# Side-chain replacements in a nanobody against the UVS.2 CUB domain

The target was the CUB domain of embryonic protein UVS.2 from Xenopus laevis: CGGAFYSSPKTFTSPNYPGNYTTNTNCTWTITAPAGFKVSLRITDFELEIGASCRYDYLNIYNSTLGAVMGPYCGPIDFHSAIVSKSNSMMITMNSDFSKQYKGFSATYTFV

The starting nanobody, numbered sequentially along its chain, was: EVQLVESGGGLVQAGGSLRLSCVASGITFSIDATAWYRQPPGNERDWVATIYEGSIKYADSVKGRFTVSRDNAKNTLYLQMNSLEPEDTATYYCWDYQNDIWGQGTLVTVSS

The predicted pose of the binder on its target:
């Protein structure tokens, strides 16, 4: 799972989406736009296992090279706005533990 | 074979103008994913401008002075450089984002 992406627009998902994602998953997606452009990510569907401080299953979004992280995200969430990177790149990580899987997520990005 | 060929460089006095051309050739090739870079003598290559799917971005150092345009019929990207300064002296390259291909470069020298 995961990947490195260089073209837009593109939709990517957690494993098995819209079926339940896999246990003990560590996925990494990297998105690199042309110089001068930024990555605009829209998460259109999201449900990961909820837990205190998202300690079980979570998604993190890194929107700068200085380690500015958005997240962790878990549970069902309606994302209403696109997330725009500060640089020309964005990294998304997903982690799942050994139990309880949900549909995961679907996301689409463009370069702006 | 995919090729990028720059032309239009030369010697110009400060305050002057030049127009560079980048002609793309190959089997199926779109100038819509192309960037201009420049390499000052003895220095690293610097990003100048990018066109991606009809959108154009400029480096802060050239914004307002340089303009990118294209002629799709000729598969040619232009860089119009106005109000040139000695700091603009460099070899100018066009770069294809999708194929990671550079042109041979065209030298621009701006005298004071």
């Amino acid at each position: 799972c995961g990947g490195a992406f260089y073209s837009s627009p593109k939709t990517f998902t957690s494993p098995n989406y819209p079926g339940n994602y896999t246990t003990n998953t560590n996925c990494t997606w990297t998105i690199t736009a042309p110089a001068g452009f930024k990555v605009s990510l829209r998460i259109t569907d999201f449900e990961l296992e909820i837990g205190a401080s998202c300690r079980y299953d979570y998604l993190n979004i890194y929107n700068s090279t200085l380690g500015a992280v958005m997240g962790p995200y878990c549970g069902p969430i309606d994302f209403h706005s696109a997330i725009v990177s500060k640089s020309n790149s964005m990294m998304i990580t997903m982690n799942s533990d050994f139990s309880k899987q949900y549909k995961g997520f679907s996301a689409t990005y463009t370069f702006v | 074979e995919v090729q990028l060929v720059e032309s239009g460089g030369g010697l110009v006095q400060a305050g002057g103008s030049l127009r560079l051309s980048c002609v793309a050739s190959g089997i199926t090739f779109s100038i819509d994913a192309t960037a201009w870079y420049r390499q000052p003598p003895g220095n690293e290559r610097d990003w100048v401008a990018t066109i991606y799917e009809g959108s154009i971005k400029y480096a802060d150092s050239v914004k307002g002075r340089f303009t990118v345009s294209r002629d799709n019929a000729k598969n040619t990207l232009y860089l119009q450089m106005n109000s040139l300064e000695p700091e603009d002296t460099a070899t100018y390259y066009c770069w294809d984002y999708q194929n990671d291909i550079w042109g041979q470069g065209t030298l621009v020298t701006v005298s004071s």

All structures and binding effects described here were predicted by computation, not measured in a laboratory.

(1) Given asparagine in place of Thr50, alanine in place of Tyr52, tyrosine in place of Lys57 and methionine in place of Tyr97, the variant was expected to fall far short of the template (the best design so far) in binding. No reliable complex emerged. The three original CDR2 residues had surrounded target Phe37, and Thr50, Tyr52 and CDR3's Tyr97 had all hydrogen-bonded to target backbone, so no single replacement could be blamed.

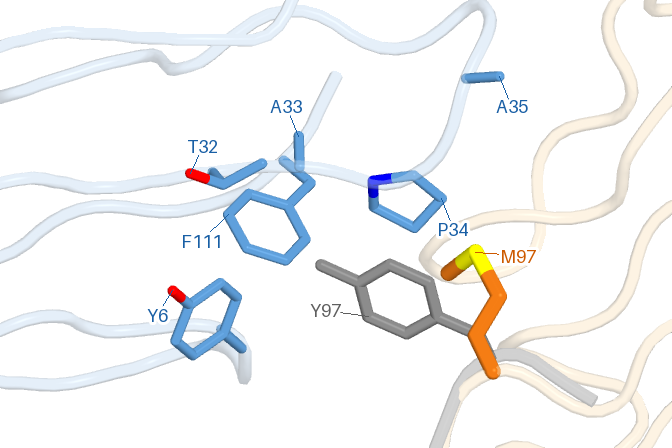
Methionine (orange) in place of Tyr97 (gray), overlaid on the template's pose beside target Tyr6, Thr32 and Pro34 (blue). In every panel, a dashed line is a polar contact in that particular model; the text goes by what most predictions agree on, which may be fewer bonds.

(2) The predicted binding outcome for isoleucine in place of Thr28 and arginine in place of Asp100 was a gain over the template. Position 28, in CDR1, made no lasting target contact either way. In CDR3, Arg100 reached target Tyr6, which aspartate had not, probably because its long side chain could lie along the ring. Binder Tyr97 lost some contacts but gained a hydrogen bond to the backbone of target Ala35. Both replacements were kept.

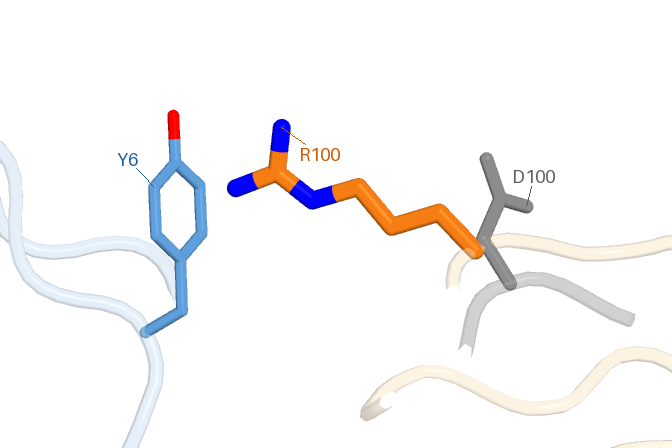
Arginine in place of Asp100, with target Tyr6.

(3) Histidine in place of Tyr97 was examined next, and predicted binding was enhanced. The tyrosine had touched target Pro34 and bonded to the Ala35 backbone. Histidine instead hydrogen-bonded to the backbones of target Tyr6 and Thr32, and rested against both residues, Ala33 and Pro34. Its smaller ring, able to donate and accept hydrogen bonds, apparently suited this recess better. The variant became the template.

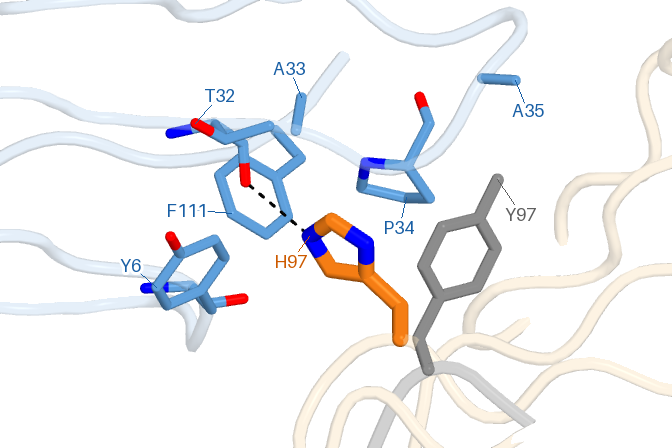
Histidine in place of Tyr97, among target Tyr6, Thr32, Ala33 and Pro34.

(4) With arginine in place of Ala33, phenylalanine in place of Tyr52, tyrosine in place of Ser55 and isoleucine in place of Lys57, the variant was expected to bind far less well than the template. Its position on the target was uncertain. Binder Ala33, in CDR1, had touched target Pro34, and Ser55 had touched target Phe37, so larger residues may have crowded both. Phenylalanine also lacked the hydroxyl of Tyr52, a residue that had hydrogen-bonded to target Ser8.

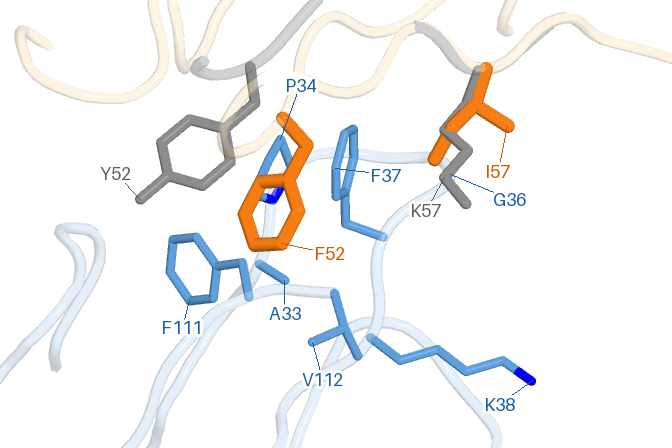
Phenylalanine in place of Tyr52 and isoleucine in place of Lys57, overlaid on the template's pose near target Gly36, Phe37 and Phe111.

(5) For serine in place of Tyr52 and glutamate in place of Arg100, the computed outcome was a large loss in binding. Serine still touched target Phe37 but gave up Phe111 and the hydrogen bonds to Ser8, presumably being too short. Glutamate stayed against target Tyr6 without the hydrogen bond that arginine had by then formed. Binder Thr50 and Gln98 also lost contact with target Pro34 and Ser7, respectively.

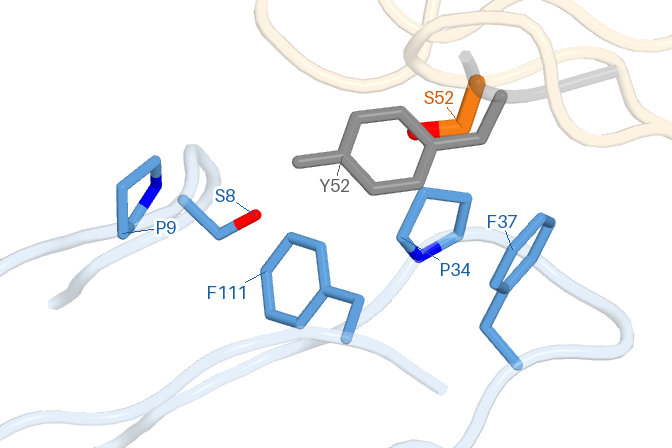
Serine in place of Tyr52, with target Ser8, Phe37 and Phe111.

(6) Here serine in place of Tyr52, threonine in place of Ser55, glutamate in place of Gln98 and aspartate in place of Arg100 were combined. Predicted binding was greatly diminished, and no dependable pose was found. The original residues had engaged both the target's Phe37–Phe111 patch and its Tyr6–Ser8 loop, so the variant may have loosened two holds at once.

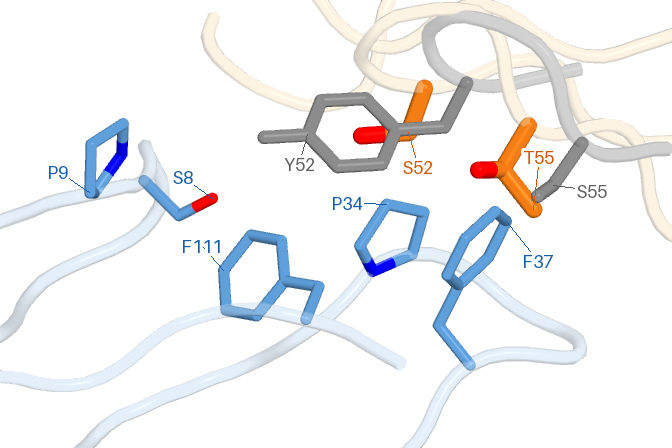
Serine in place of Tyr52 and threonine in place of Ser55, with target Ser8, Phe37 and Phe111.

(7) Given only aspartate in place of Arg100, the variant was expected to fall well below the template in binding. The hydrogen bond and close contact with target Tyr6 disappeared, as did the contacts of binder Thr50 with target Pro34 and binder Gln98 with target Ser7. This reversal isolated the value of arginine, which seemed to steady the interface beyond its own partner.

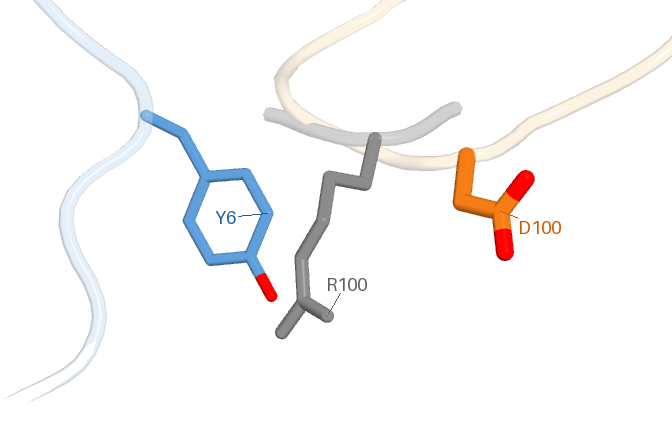
Aspartate in place of Arg100, with target Tyr6.

(8) The modelled result for arginine in place of Thr50 and glycine in place of Arg100 was a heavy loss in binding, with no well-defined complex. Thr50 had sat between target Pro34 and Phe37 while hydrogen-bonding to the Ala35 backbone, a space probably too tight for arginine. Glycine, meanwhile, offered no side chain to target Tyr6.

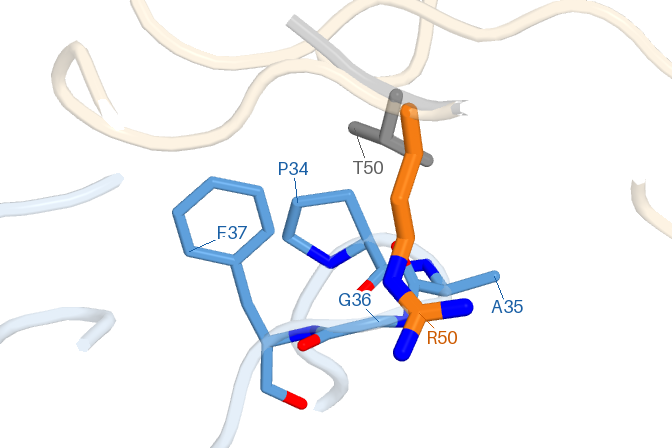
Arginine in place of Thr50, overlaid on the template's pose beside target Pro34, Ala35 and Phe37.

(9) Tryptophan in place of Lys57 was examined with isoleucine in place of Arg100. Predicted binding dropped sharply, and the nanobody could not be placed reliably. The flexible lysine had lain along target Gly36 and Phe37, where a rigid double ring might fit poorly. Isoleucine could not supply arginine's side-chain hydrogen bond to target Tyr6.

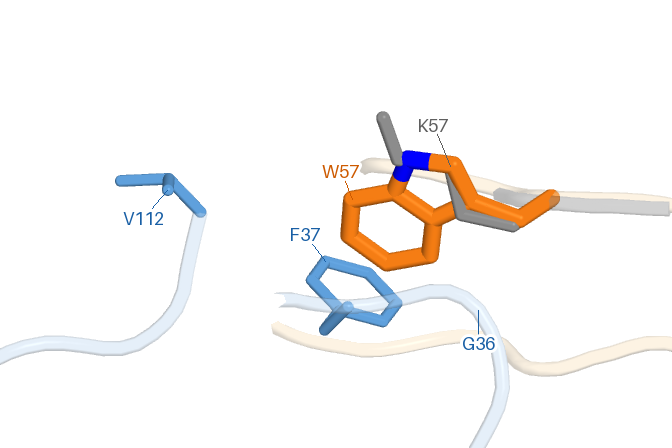
Tryptophan in place of Lys57, overlaid on the template's pose near target Gly36, Phe37 and Val112.

(10) Carrying proline in place of Ala33 and tryptophan in place of Lys57, the variant was expected to trail the template badly in binding. The pose was again unresolved, even with Arg100 present. Tryptophan therefore remained suspect beside target Gly36 and Phe37, although proline might equally have distorted CDR1 where the alanine had met target Pro34.

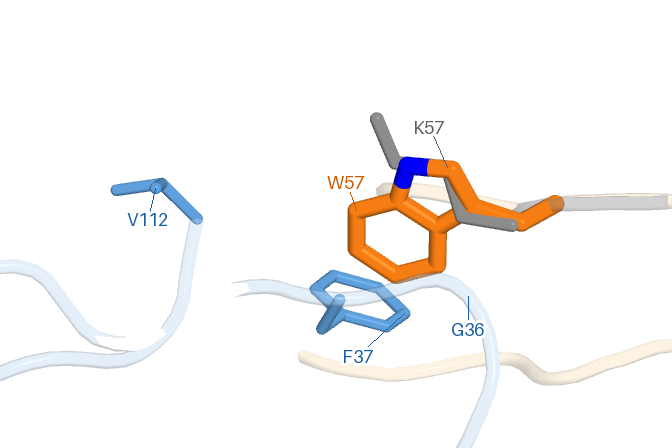
Tryptophan in place of Lys57, superimposed on the template's pose with target Gly36, Phe37 and Val112.

(11) The predicted binding outcome for leucine in place of Lys57, made alone, was a large loss. No trustworthy pose remained. Although lysine had touched target Gly36 and the hydrophobic Phe37, a purely hydrophobic substitute did not serve. The position seemed to need length, flexibility or positive charge, consistent with the earlier variants bearing tyrosine, isoleucine or tryptophan there.

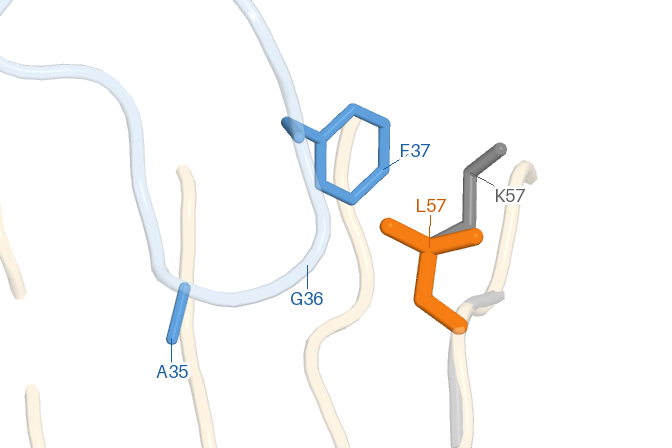
Leucine in place of Lys57, overlaid on the template's pose beside target Ala35, Gly36 and Phe37.

(12) Here isoleucine in place of His97 was paired with phenylalanine in place of Arg100. Computed binding was strongly diminished, and the complex was left undefined. Neither new side chain could form hydrogen bonds, whereas histidine had bonded to the backbones of target Tyr6 and Thr32, and arginine to Tyr6. Hydrophobic bulk apparently could not compensate.

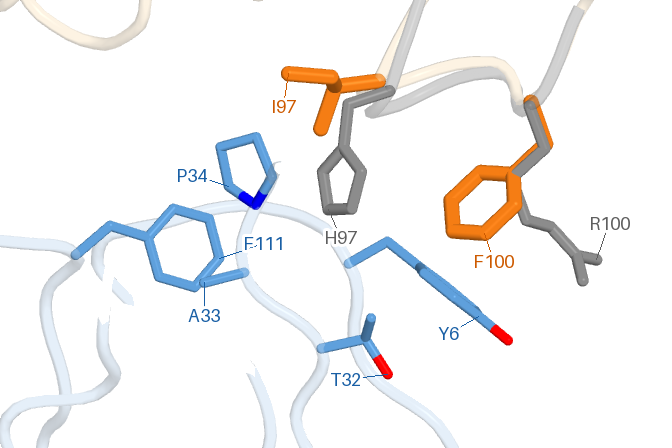
Isoleucine in place of His97 and phenylalanine in place of Arg100, overlaid on the template's pose near target Tyr6, Thr32 and Pro34.

(13) Given isoleucine in place of His97 alone, the variant was expected to fall short of the template in binding. Isoleucine touched only target Pro34, and both backbone hydrogen bonds vanished. Binder Tyr52 took up contact with that proline as binder Ala33 and Thr50 lost it. The decline was milder than in variant 12, suggesting that phenylalanine at position 100 had added to the damage there.

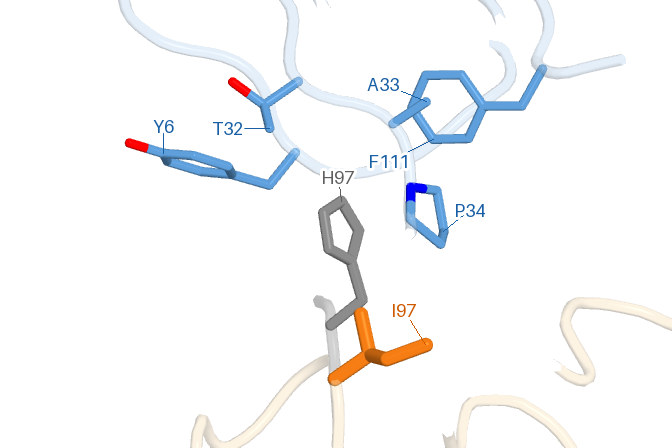
Isoleucine in place of His97, with target Tyr6, Thr32, Ala33 and Pro34.

(14) For threonine in place of Ser55 and alanine in place of Arg100, the predicted binding outcome was a loss. Threonine preserved the contact with target Phe37, but alanine did not reach target Tyr6, making it the likelier cause. The nanobody shifted, and its Lys57 gained a hydrogen bond to the backbone of target Val112, which may have softened the loss relative to variant 7.

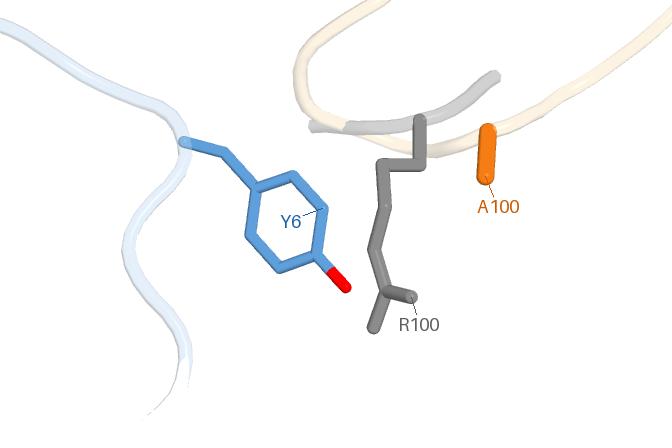
Alanine in place of Arg100, with target Tyr6.

(15) Leucine in place of Tyr52 was examined with aspartate in place of Gln98, and predicted binding was enhanced. Leucine surrendered the hydrogen bonds to target Ser8 but, unlike serine, stayed against both Phe37 and Phe111, a natural setting for a hydrophobic side chain. In CDR3, aspartate retained glutamine's contact with target Ser7 and added a hydrogen bond. Their separate contributions were unknown, and both entered the template.

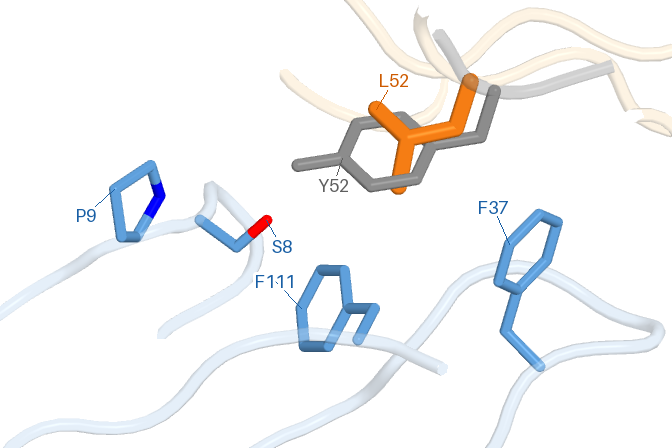
Leucine in place of Tyr52, with target Ser8, Phe37 and Phe111.

(16) With valine in place of Thr50, proline in place of Ser55, tyrosine in place of Lys57 and lysine in place of Arg100, the variant was expected to bind much more weakly than the template. No convincing arrangement was obtained. Valine lacked the hydroxyl with which threonine could bond to target Ala35, proline may have bent CDR2, and tyrosine put a ring beside target Gly36. Whether lysine could stand in for arginine at target Tyr6 stayed unsettled.

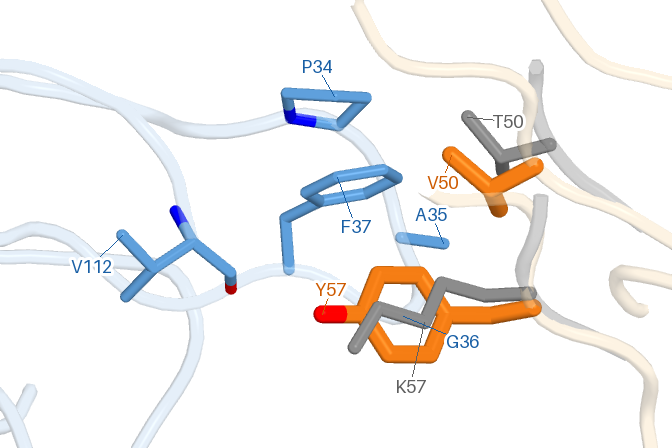
Valine in place of Thr50 and tyrosine in place of Lys57, overlaid on the template's pose near target Ala35, Gly36 and Phe37.

(17) The modelled binding outcome for histidine in place of Asp32, methionine in place of Thr34, threonine in place of Ile56 and arginine in place of Lys57 was a gain. The first three positions, in CDR1 and CDR2, made no persistent target contact before or after. Arginine kept lysine's length, charge and contacts with target Gly36 and Phe37, and added a hydrogen bond to the Gly36 backbone. That bond was a plausible explanation, though arginine was never tested alone. All four were carried forward.

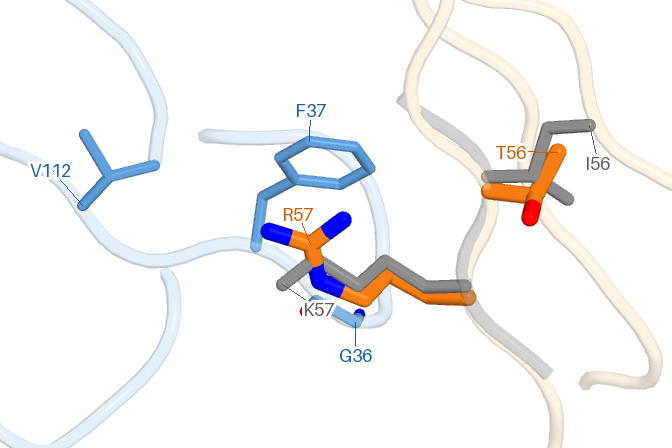
Arginine in place of Lys57 and threonine in place of Ile56, with target Gly36, Phe37 and Val112.

(18) Here valine in place of Phe29 and aspartate in place of Gly54 were examined. Predicted binding was essentially unaffected. Neither the CDR1 nor the CDR2 position held a stable contact with the target. Binder Arg57 gained a hydrogen bond to the backbone of target Val112 without evident benefit, and the template was retained.

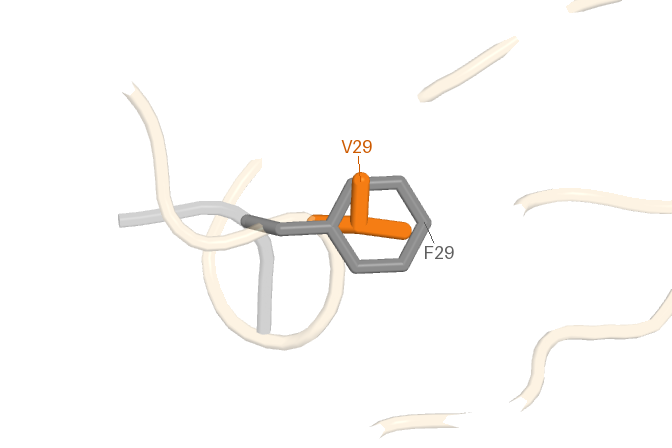
Valine in place of Phe29, with no target residue near enough to be drawn.

The best design overall was variant 17, which had a confidently modelled interface and was predicted to bind far better than the starting nanobody: EVQLVESGGGLVQAGGSLRLSCVASGIIFSIHAMAWYRQPPGNERDWVATILEGSTRYADSVKGRFTVSRDNAKNTLYLQMNSLEPEDTATYYCWDHDNRIWGQGTLVTVSS

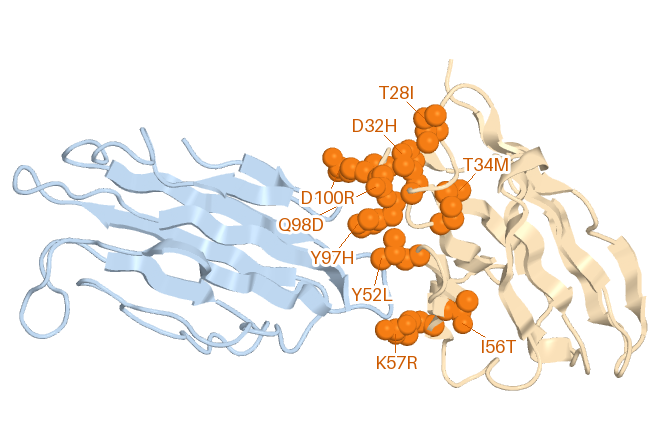
The final complex, with the target pale blue, the nanobody pale orange and side chains differing from the start as orange spheres.

The predictions favored a binder that held two neighboring parts of the target. Around the target's Pro34–Phe37 loop, the final design used framework Trp47, small side chains at positions 33 and 55, and Thr50 bonded to the Ala35 backbone. Position 52 appeared to need enough hydrophobic reach to meet target Phe37 and Phe111, and position 57 a long, flexible, basic side chain. Toward target Tyr6 and Ser7, the predictions favored the compact polar ring of His97, bonded to the Tyr6 and Thr32 backbones, a hydrogen-bond acceptor such as Asp98, and the long reach of Arg100.

Replacements tested alone argued against leucine at position 57, isoleucine at 97 and aspartate at 100. Combined replacements cautioned, less firmly, against aromatic residues at 57, very small residues at 52, and any departure from Ala33, Thr50 or Arg100.